The target is a bacterial guanylate kinase, the enzyme that phosphorylates GMP to GDP. The chain modelled, which may be a single domain of the protein, is: MDSTGQLFVLSGPSGVGKSSLREGVRKRFPELAYSISYTTRAPRQGESDGRDYHFVSLETFLEMKEAGAFAECAQVHGNYYGTSRAQLEKHLNDRRDLLLEIDVQGARQVKEHFPRACFIFVLPPDRETLKKRLNERGTEQGGDVEARLDSASRELGEASWYDYLIINDVLEEAVEALAAIILSTRCRRQAILPRVRNLIQPD

The binder is a nanobody of 114 residues, with the starting sequence: QVQLVESGGGLVQAGGSLRLSCAASGSISSFFAMGWYRQAPGKQRELVAAIFRDGSIKYADSVKGRFTLSRDNAKNTVYLQMNSLKPEDTAVYYCNVIYERIYWGQGTQVTVSS

In silico complex, binder last:
């Protein structure tokens, strides 16, 4: 398999600022491809189908899952989320680097099928900042804050198997760290050798 | 956007045969599933047969041994050969594709008279 694009997987607990980090990197690397996730959750105000998510019924999601149409999927807070295999295959086969923002359950699924992917985990600066952010969201929704804290703690425990860790305290610094990882990964031997084989091998 | 064109329906006497065709606008080897559903009046739509990307085929119990699903990648078409038709097979038959979303054909009527 000659050159395909590089897959980057970005994970981290809810409230850590993954979306802001992704948006900052998108400005830096406009050619970087992104996947639009599928979800069974209802759209929130201001969200558009096909832009923020592909919003589908539970029945549709489960039919697609049974057919193998997702590269990964997970249930998060009572809703399903999934990454289209069709989208992923298209971007990688077009030799585009791709950034996926997915949770730890999904990242493990991707690792099994795409072991050459680059796995990046975003951490809060400390547990108190994470707890504060989760408490603010919990009071708005009236949800079970303790369950969300337990989920976040389990996700943090998964950080040790990721290739890179980024602490998101100052957003601009976290964006620079992610940019450095992307640039560094593009320079790895495995990424470059296929492009320069004629230069370095005898005729 | 996947476009689906169904053909082959019609009226047939019990015990007869029909062959349904569904041609797709894309390469059918890329789809995760392609096949047929049917809906009789007053009933919910049900799976008849589907072929998956890996080549495996699933049939509804009510049609096993009588119906055969096949695909022709060169023509981007799936076929449903329906033998030993019964009046209870009367329904609108819909071609179905699972890819980046689920696509449906317009439906073709199959009527089996006793």
């Amino acid at each position: 398999m000659d050159s395909t694009g590089q897959l980057f997987v970005l994970s981290g607990p809810s409230g850590v600022g993954k979306s802001s980090l992704r948006e900052g990197v998108r400005k830096r690397f406009p050619e970087l491809a992104y996947s639009i996730s599928y979800t069974t959750r209802a759209p929130r105000q201001g969200e558009s189908d096909g832009r923020d998510y592909h919003f589908v019924s539970l029945e549709t999601f489960l039919e697609m899952k049974e057919a193998g149409a997702f590269a990964e999927c997970a249930q998060v807070h009572g809703n399903y989320y999934g990454t289209s295999r069709a989208q992923l295959e298209k971007h990688l086969n077009d030799r585009r680097d791709l950034l996926l923002e997915i949770d730890v359950q999904g990242a493990r699924q991707v690792k099994e099928h795409f072991p050459r992917a680059c796995f990046i985990f975003v951490l809060p600066p400390d547990r108190e900042t994470l707890k504060k952010r989760l408490n603010e969201r919990g009071t708005e929704q009236g949800g079970d804050v303790e369950a969300r804290l337990d989920s976040a703690s389990r996700e943090l425990g998964e950080a040790s198997w990721y290739d890179y860790l980024i602490i998101n305290d100052v957003l601009e610094e976290a964006v620079e760290a992610l940019a450095a990882i992307i640039l560094s990964t593009r320079c790895r031997r495995q990424a470059i050798l296929p492009r320069v084989r004629n230069l370095i091998q005898p005729d | 956007q996947v476009q689906l064109v169904e053909s082959g329906g019609g009226l047939v006497q019990a015990g007869g045969s029909l062959r349904l065709s569904c041609a797709a606008s894309g390469s059918i080897s890329s789809f995760f599933a392609m096949g047929w559903y049917r809906q009789a009046p007053g009933k919910q739509r049900e799976l008849v047969a589907a072929i998956f990307r890996d080549g495996s085929i699933k049939y509804a119990d009510s049609v096993k041994g009588r119906f055969t699903l096949s695909r022709d990648n060169a023509k981007n078409t799936v076929y449903l050969q329906m033998n030993s038709l019964k009046p209870e097979d009367t329904a609108v038959y819909y071609c179905n594709v699972i890819y980046e979303r689920i696509y449906w054909g317009q439906g073709t009527q199959v009527t089996v008279s006793s």

Residues are numbered sequentially along each chain, without an antibody numbering scheme. Every structure and outcome described here is predicted by computation, and none has been measured.

The site on the target is mostly helical. One stretch presents T60, E63, M64, E66 and A67 and leads into the loop residues G68 and A69. Another presents R85, A86 and E89, with S84 on a strand and Y38 in a loop nearby. The surface thus mixes small nonpolar side chains with charged, mainly acidic ones.

In the starting complex, the binder's F32, in CDR1, lies across target A67, G68, A69, R85 and A86. From CDR2, F52 touches target A67, K58 pairs with E66, and R53 pairs with E89 while sitting near the like-charged R85. From CDR3, I98 and I102 rest on the target's first helical stretch, Y99 meets A86, and E100 forms a backbone hydrogen bond with Y38. All mutations are in the binder, and each mutant is built from and compared with the best design so far.

## Mutant 1

With F52W, Y99L and I102H, the nanobody is predicted to bind much more weakly. The model cannot place it reliably, so its new contacts are unknown. The mutations enlarge the ring beside target A67, remove the ring on target A86, and put a polar imidazole where isoleucine lay against target T60, E63 and M64. Any of these could disturb the fit, and the starting design is kept.

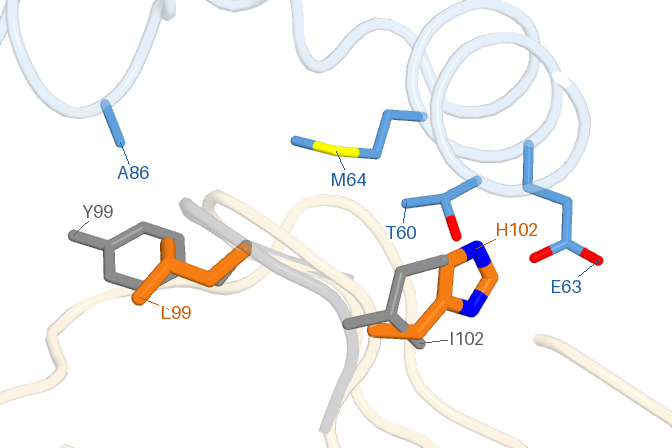
I102H and Y99L, overlaid on the earlier pose near target T60, E63, M64 and A86, with old side chains gray, new ones orange and target residues blue. Throughout, dashed lines are the polar contacts of just the one model drawn; only those that persist from model to model count as bonds in the text.

## Mutant 2

The pair F52E and R101I is strongly disfavored by the calculation, which finds no dependable arrangement of the complex. A carboxylate replaces the ring on target A67, while CDR3 loses an arginine that only grazed target Y38 and M64. Both changes make the binder more negative, which may suit this acidic site poorly.

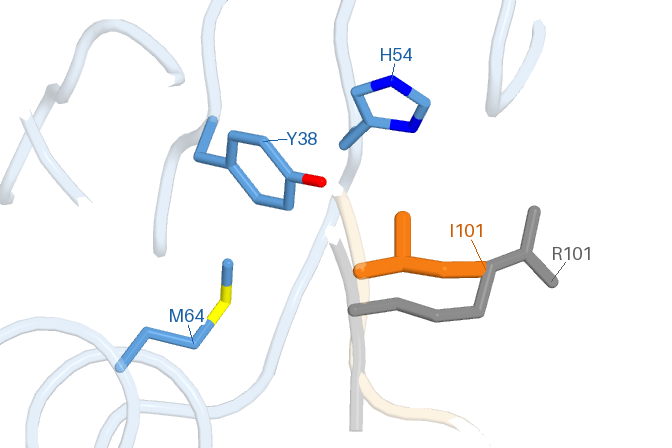
R101I with target Y38, H54 and M64.

## Mutant 3

Combining S30R, A33R and I102M gives a design that is predicted to bind more tightly. In CDR1, A33 hardly reached target A67, whereas the long, positive R33 forms a salt bridge with target E63. M102 keeps the isoleucine's contacts with target T60 and E63 but loses M64. Position 30 makes no lasting contact as either serine or arginine.

The new salt bridge is the most plausible source of the gain, although it is not tested alone. All three mutations are carried forward.

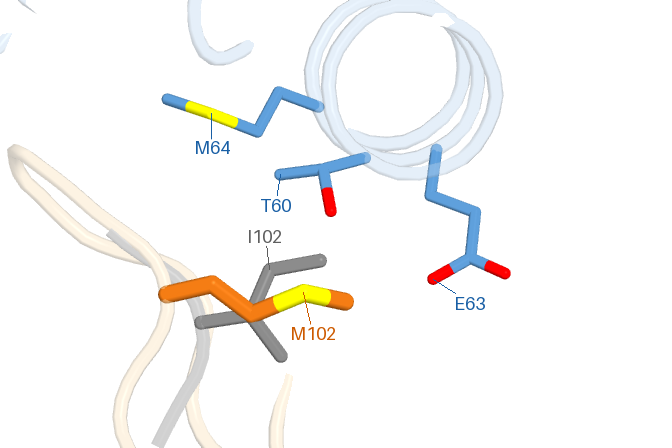
I102M with target T60, E63 and M64.

## Mutant 4

R33T, F52I and I98L together are predicted to bind far worse, and the binding geometry becomes uncertain. Threonine is too short and lacks the charge to reproduce the salt bridge with target E63. The other two mutations remain hydrophobic but reshape the side chains that met target A67, so the lost charge pair is only one candidate cause.

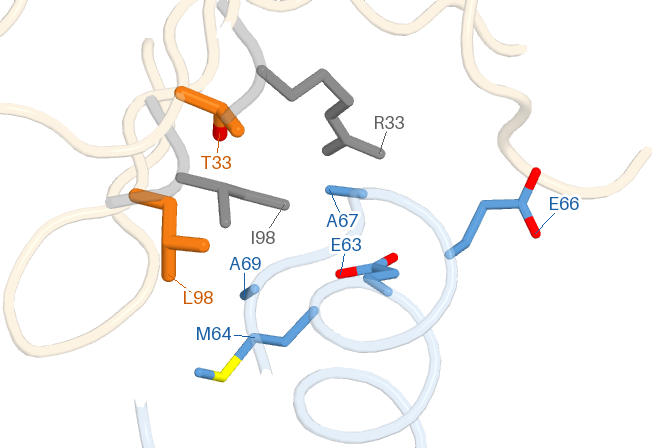
I98L and R33T with target E63, M64, E66, A67 and A69.

## Mutant 5

The calculation favors I98V with E100D, and this mutant becomes the best design so far. Each CDR3 side chain is shortened by one carbon. V98 still rests on target M64 and A67 but no longer touches E63. D100 preserves the hydrogen bond to target Y38, as is reasonable for a bond involving the backbone.

The binder's R33 now also lies against target A67, and in this design it pairs with both E63 and E66. A smaller residue at 98 may leave the arginine room to settle, though the two mutations cannot be credited separately.

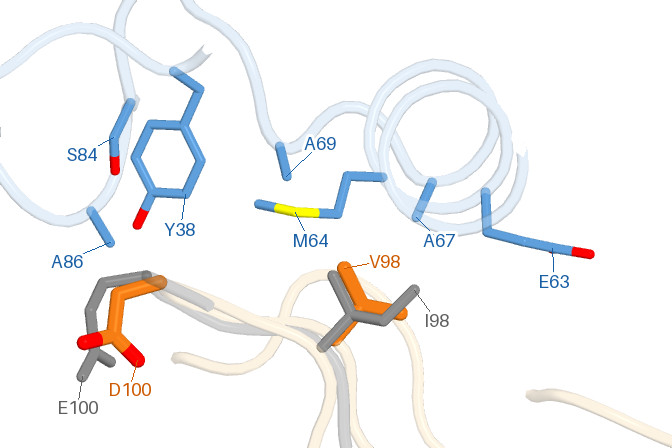
I98V and E100D with target Y38, E63, M64, A67 and S84.

## Mutant 6

Introducing F32Y, F52Y and V98N is predicted to weaken binding greatly, and no trustworthy complex emerges. All three add polar groups to side chains that contacted target A67. Burying a hydroxyl or amide costs hydration, and an alanine methyl offers no hydrogen bond in return, which may explain the result.

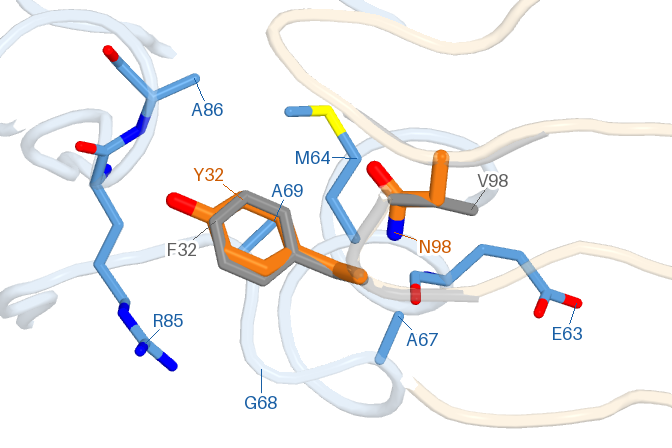
F32Y and V98N, overlaid on the earlier pose near target M64, A67, G68, A69, R85 and A86.

## Mutant 7

The mutant carrying Y99I and D100T is predicted to bind much worse, with no well-defined position on the target. The original residues supplied a ring against target A86 and the backbone bond to target Y38. Two adjacent β-branched residues restrict the main chain and could alter the CDR3 turn that presents both contacts.

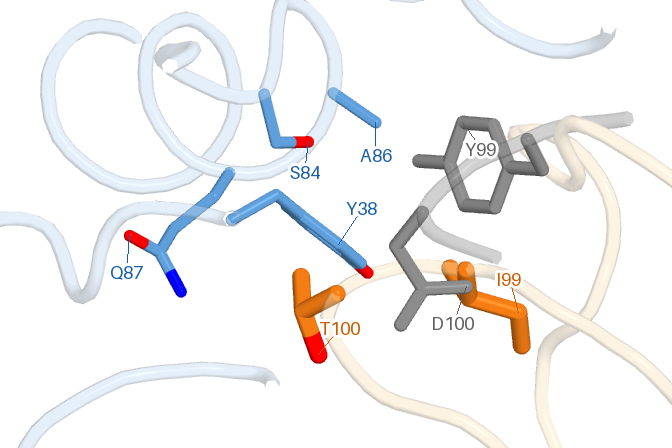
D100T and Y99I with target Y38, S84, A86 and Q87.

## Mutant 8

F32W with R33I is heavily disfavored, leaving the model unsure where the nanobody sits. Isoleucine cannot replace the salt bridges to target E63 and E66. Tryptophan retains aromatic character, but may be too large for the space between target G68 and R85. Their individual effects are unresolved.

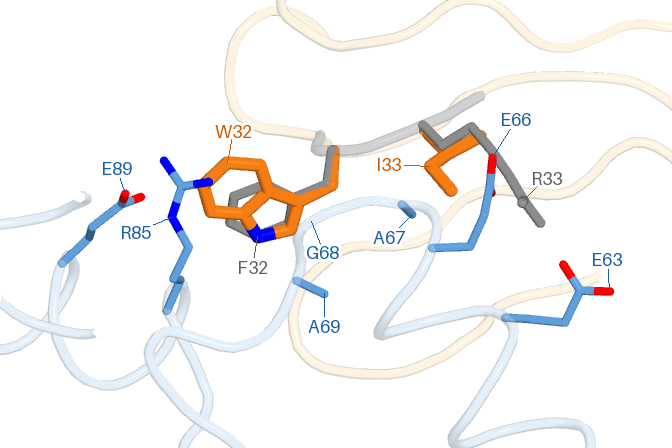
F32W and R33I, overlaid on the earlier pose near target E63, E66, A67, G68 and R85.

## Mutant 9

For F32L and D100E, the prediction is much weaker binding. Here the contacts can still be read. L32 keeps target A67, G68 and A69 but loses R85 and A86, so it covers only one side of the patch spanned by phenylalanine. The binder's R53 also loses its salt bridge with target E89, and R33 leaves target A67.

E100 adds target S84 to its backbone hydrogen bonding with Y38, and M102 gains target M64, but these additions do not compensate. Since earlier designs accommodated E100, F32L is the likelier cause.

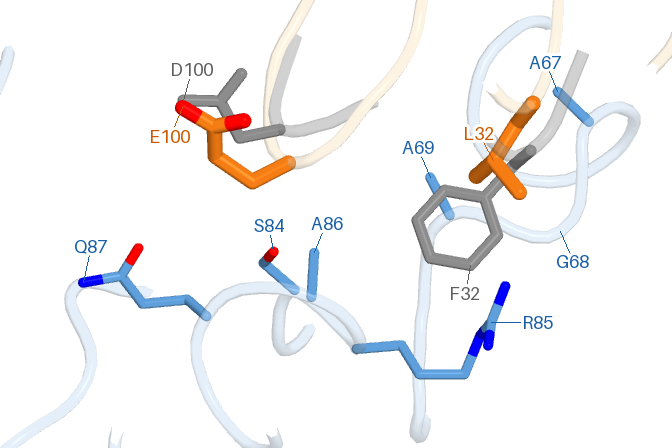
F32L and D100E with target A67, G68, A69, S84, R85 and A86.

## Mutant 10

F32P, R33F and R101I yield a nanobody predicted to bind far more weakly, with no credible placement. Proline removes the broad ring at 32 and constrains the CDR1 backbone, while phenylalanine at 33 offers no charge to target E63 and E66. The loss of the peripheral R101 cannot be judged alongside these changes.

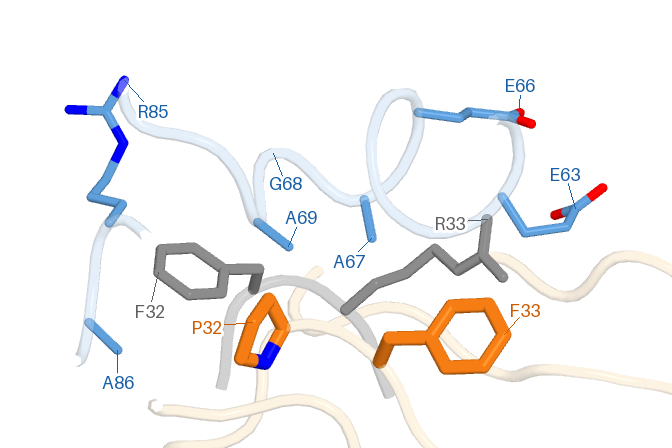
F32P and R33F with target E63, E66, A67, G68, R85 and A86.

## Mutant 11

The calculation strongly disfavors V98Y with M102L and does not settle on a binding mode. Tyrosine is much bulkier than the valine on target M64 and A67, so crowding is a reasonable inference. Leucine is a milder change, though its branched tip may fit target T60 and E63 less readily than flexible methionine.

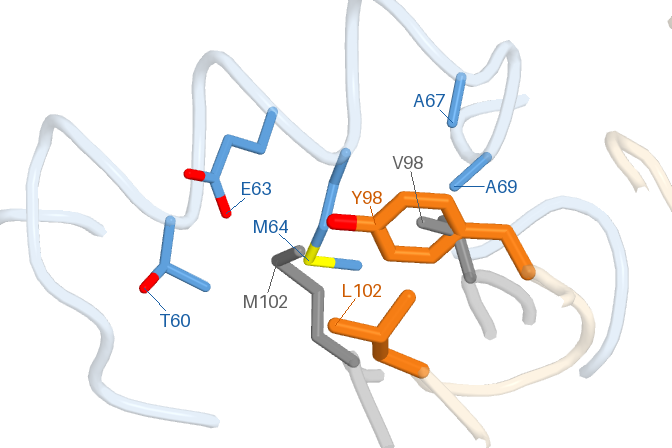
V98Y and M102L with target T60, E63, M64 and A67.

## Mutant 12

With R53H and M102R, binding is predicted to be far worse, and the complex is poorly determined. Histidine should ease repulsion from target R85, but it is short and mostly neutral, making it a poor substitute in the salt bridge with E89. Arginine at 102 might pair with target E63, yet it replaces a nonpolar contact near a glutamate that the binder's R33 already engages.

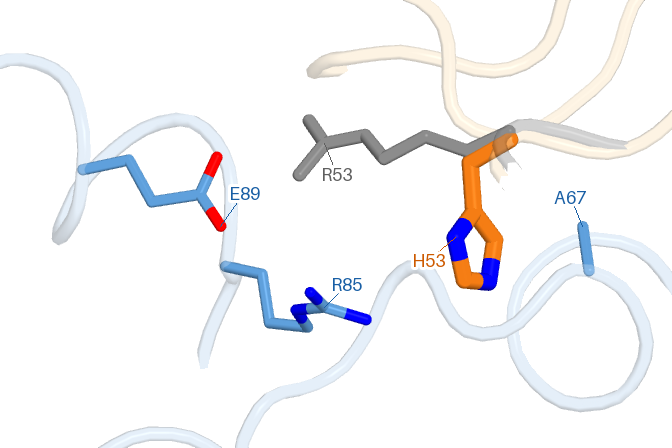
R53H, overlaid on the earlier pose near target A67, R85 and E89.

## Mutant 13

F52L and Y99H leave predicted binding essentially unchanged. L52 no longer keeps steady contact with target A67, while H99 rests on target A86 as tyrosine did. This suggests that the contact from 52 is dispensable and that a smaller flat ring can serve at 99, unless the two effects cancel. Neither mutation is carried forward.

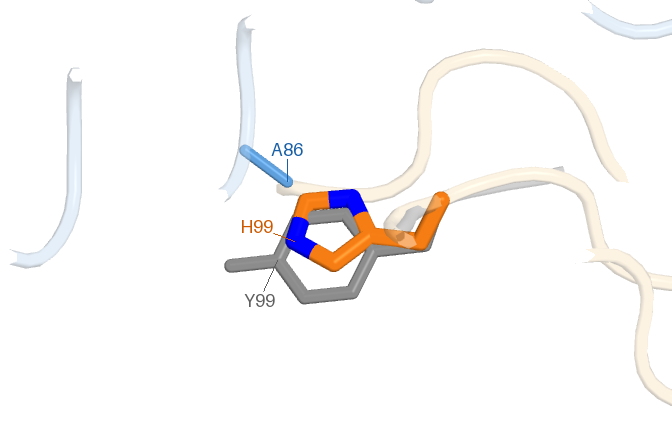
Y99H with target A86.

## Mutant 14

The combination of Y99E and R101Y is predicted to bind much more weakly, and its orientation on the target is unresolved. Glutamate puts a charge where a ring met the methyl of target A86. Replacing R101, which only brushed target Y38 and M64, also removes a positive charge, so both packing and electrostatics may suffer.

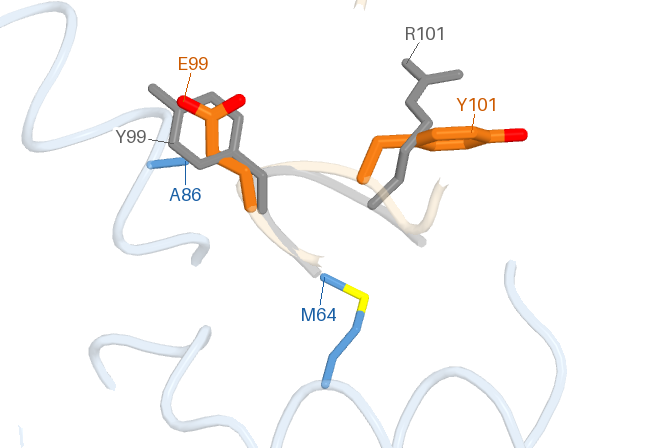
R101Y and Y99E, overlaid on the earlier pose near target M64 and A86.

## Mutant 15

R53H paired with D100Y is sharply disfavored, again without a reliable model of the complex. The arginine that paired with target E89 is gone, and a bulky ring occupies the position bonded through the backbone to target Y38. Two large losses now share R53H, which casts suspicion on it without isolating it.

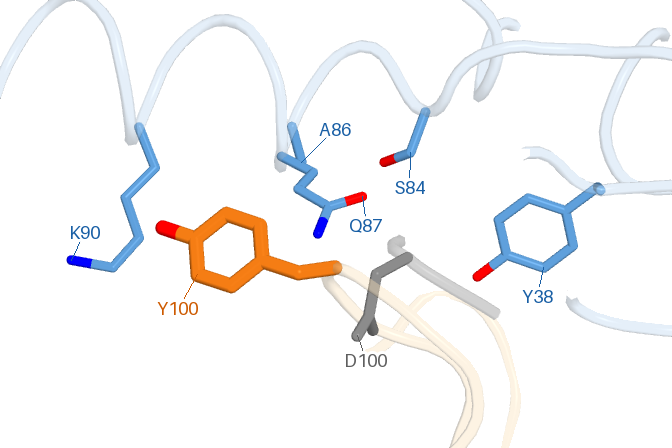
D100Y with target Y38, S84, A86, Q87 and K90.

## Mutant 16

F32I with Y99H is predicted to bind far worse. I32 touches only target G68 and R85, giving up A67, A69 and A86, while H99 stays on A86. Target E63 loses both its salt bridge with the binder's R33 and a hydrogen bond from the framework residue Y37, although M102 gains target M64.

Because Y99H was tolerated in mutant 13, F32I is probably responsible. As with leucine, replacing the ring appears to loosen polar contacts elsewhere.

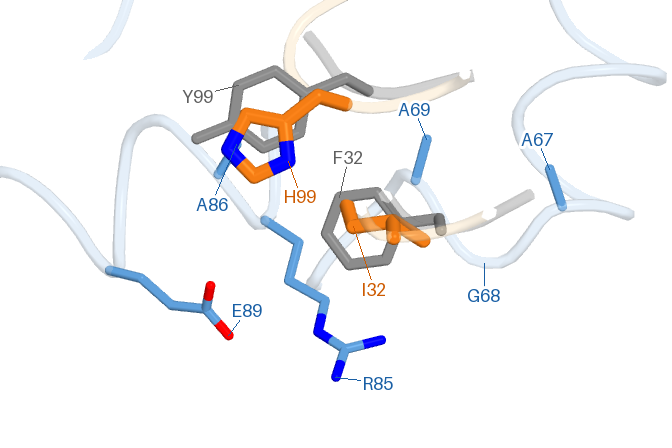
F32I and Y99H with target A67, G68, A69, R85, A86 and E89.

## Mutant 17

Together, R33N, R53N and R101L are predicted to weaken binding severely, and the model offers no convincing complex. Three positive charges disappear, including the partners of target E63, E66 and E89. Asparagine can donate hydrogen bonds but lacks arginine's reach and charge, so it is unlikely to hold these glutamates.

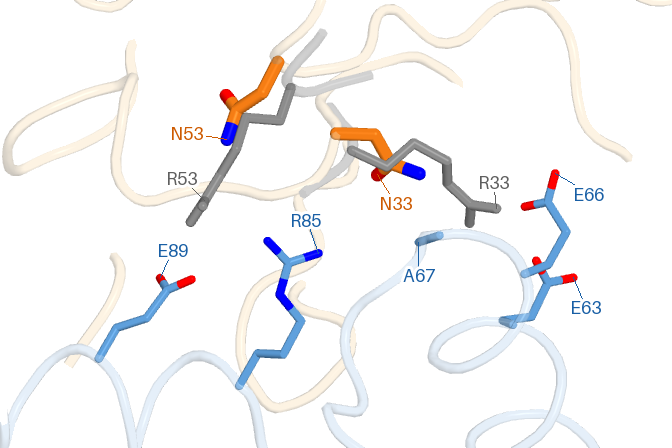
R33N and R53N, overlaid on the earlier pose near target E63, E66, A67, R85 and E89.

## What the predictions favor

The best design overall is mutant 5, which carries S30R, A33R, I98V, E100D and I102M. It is predicted to bind much better than the starting nanobody, although its interface is modelled with only moderate confidence. Its sequence is: QVQLVESGGGLVQAGGSLRLSCAASGSISRFFRMGWYRQAPGKQRELVAAIFRDGSIKYADSVKGRFTLSRDNAKNTVYLQMNSLKPEDTAVYYCNVVYDRMYWGQGTQVTVSS

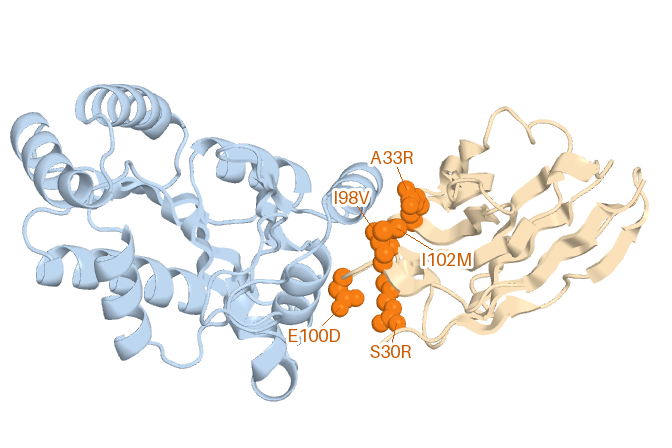
The final complex, with the target pale blue, the binder pale orange and the side chains that differ from the start shown as orange spheres.

The predictions favor a nonpolar center flanked by charge pairs. At the center, the binder's F32 spans target A67, G68, A69, R85 and A86. Around it, R33 pairs with target E63 and E66, Y37 hydrogen bonds to E63, and R53 pairs with E89 despite the nearby R85.

In CDR3, the favored residues are a compact valine at 98 against target M64 and A67, tyrosine or histidine at 99 against A86, aspartate at 100 with its backbone bond to Y38, and methionine at 102 against T60 and E63. Position 52 appears to accept leucine as well as phenylalanine, and R30 has no evident contact role.

Since every mutant combines mutations, the cautions are inferences. The predictions argue against replacing the phenylalanine at 32, removing the arginines at 33 and 53 (and possibly 101), adding bulk or polarity at 98, and losing the ring at 99.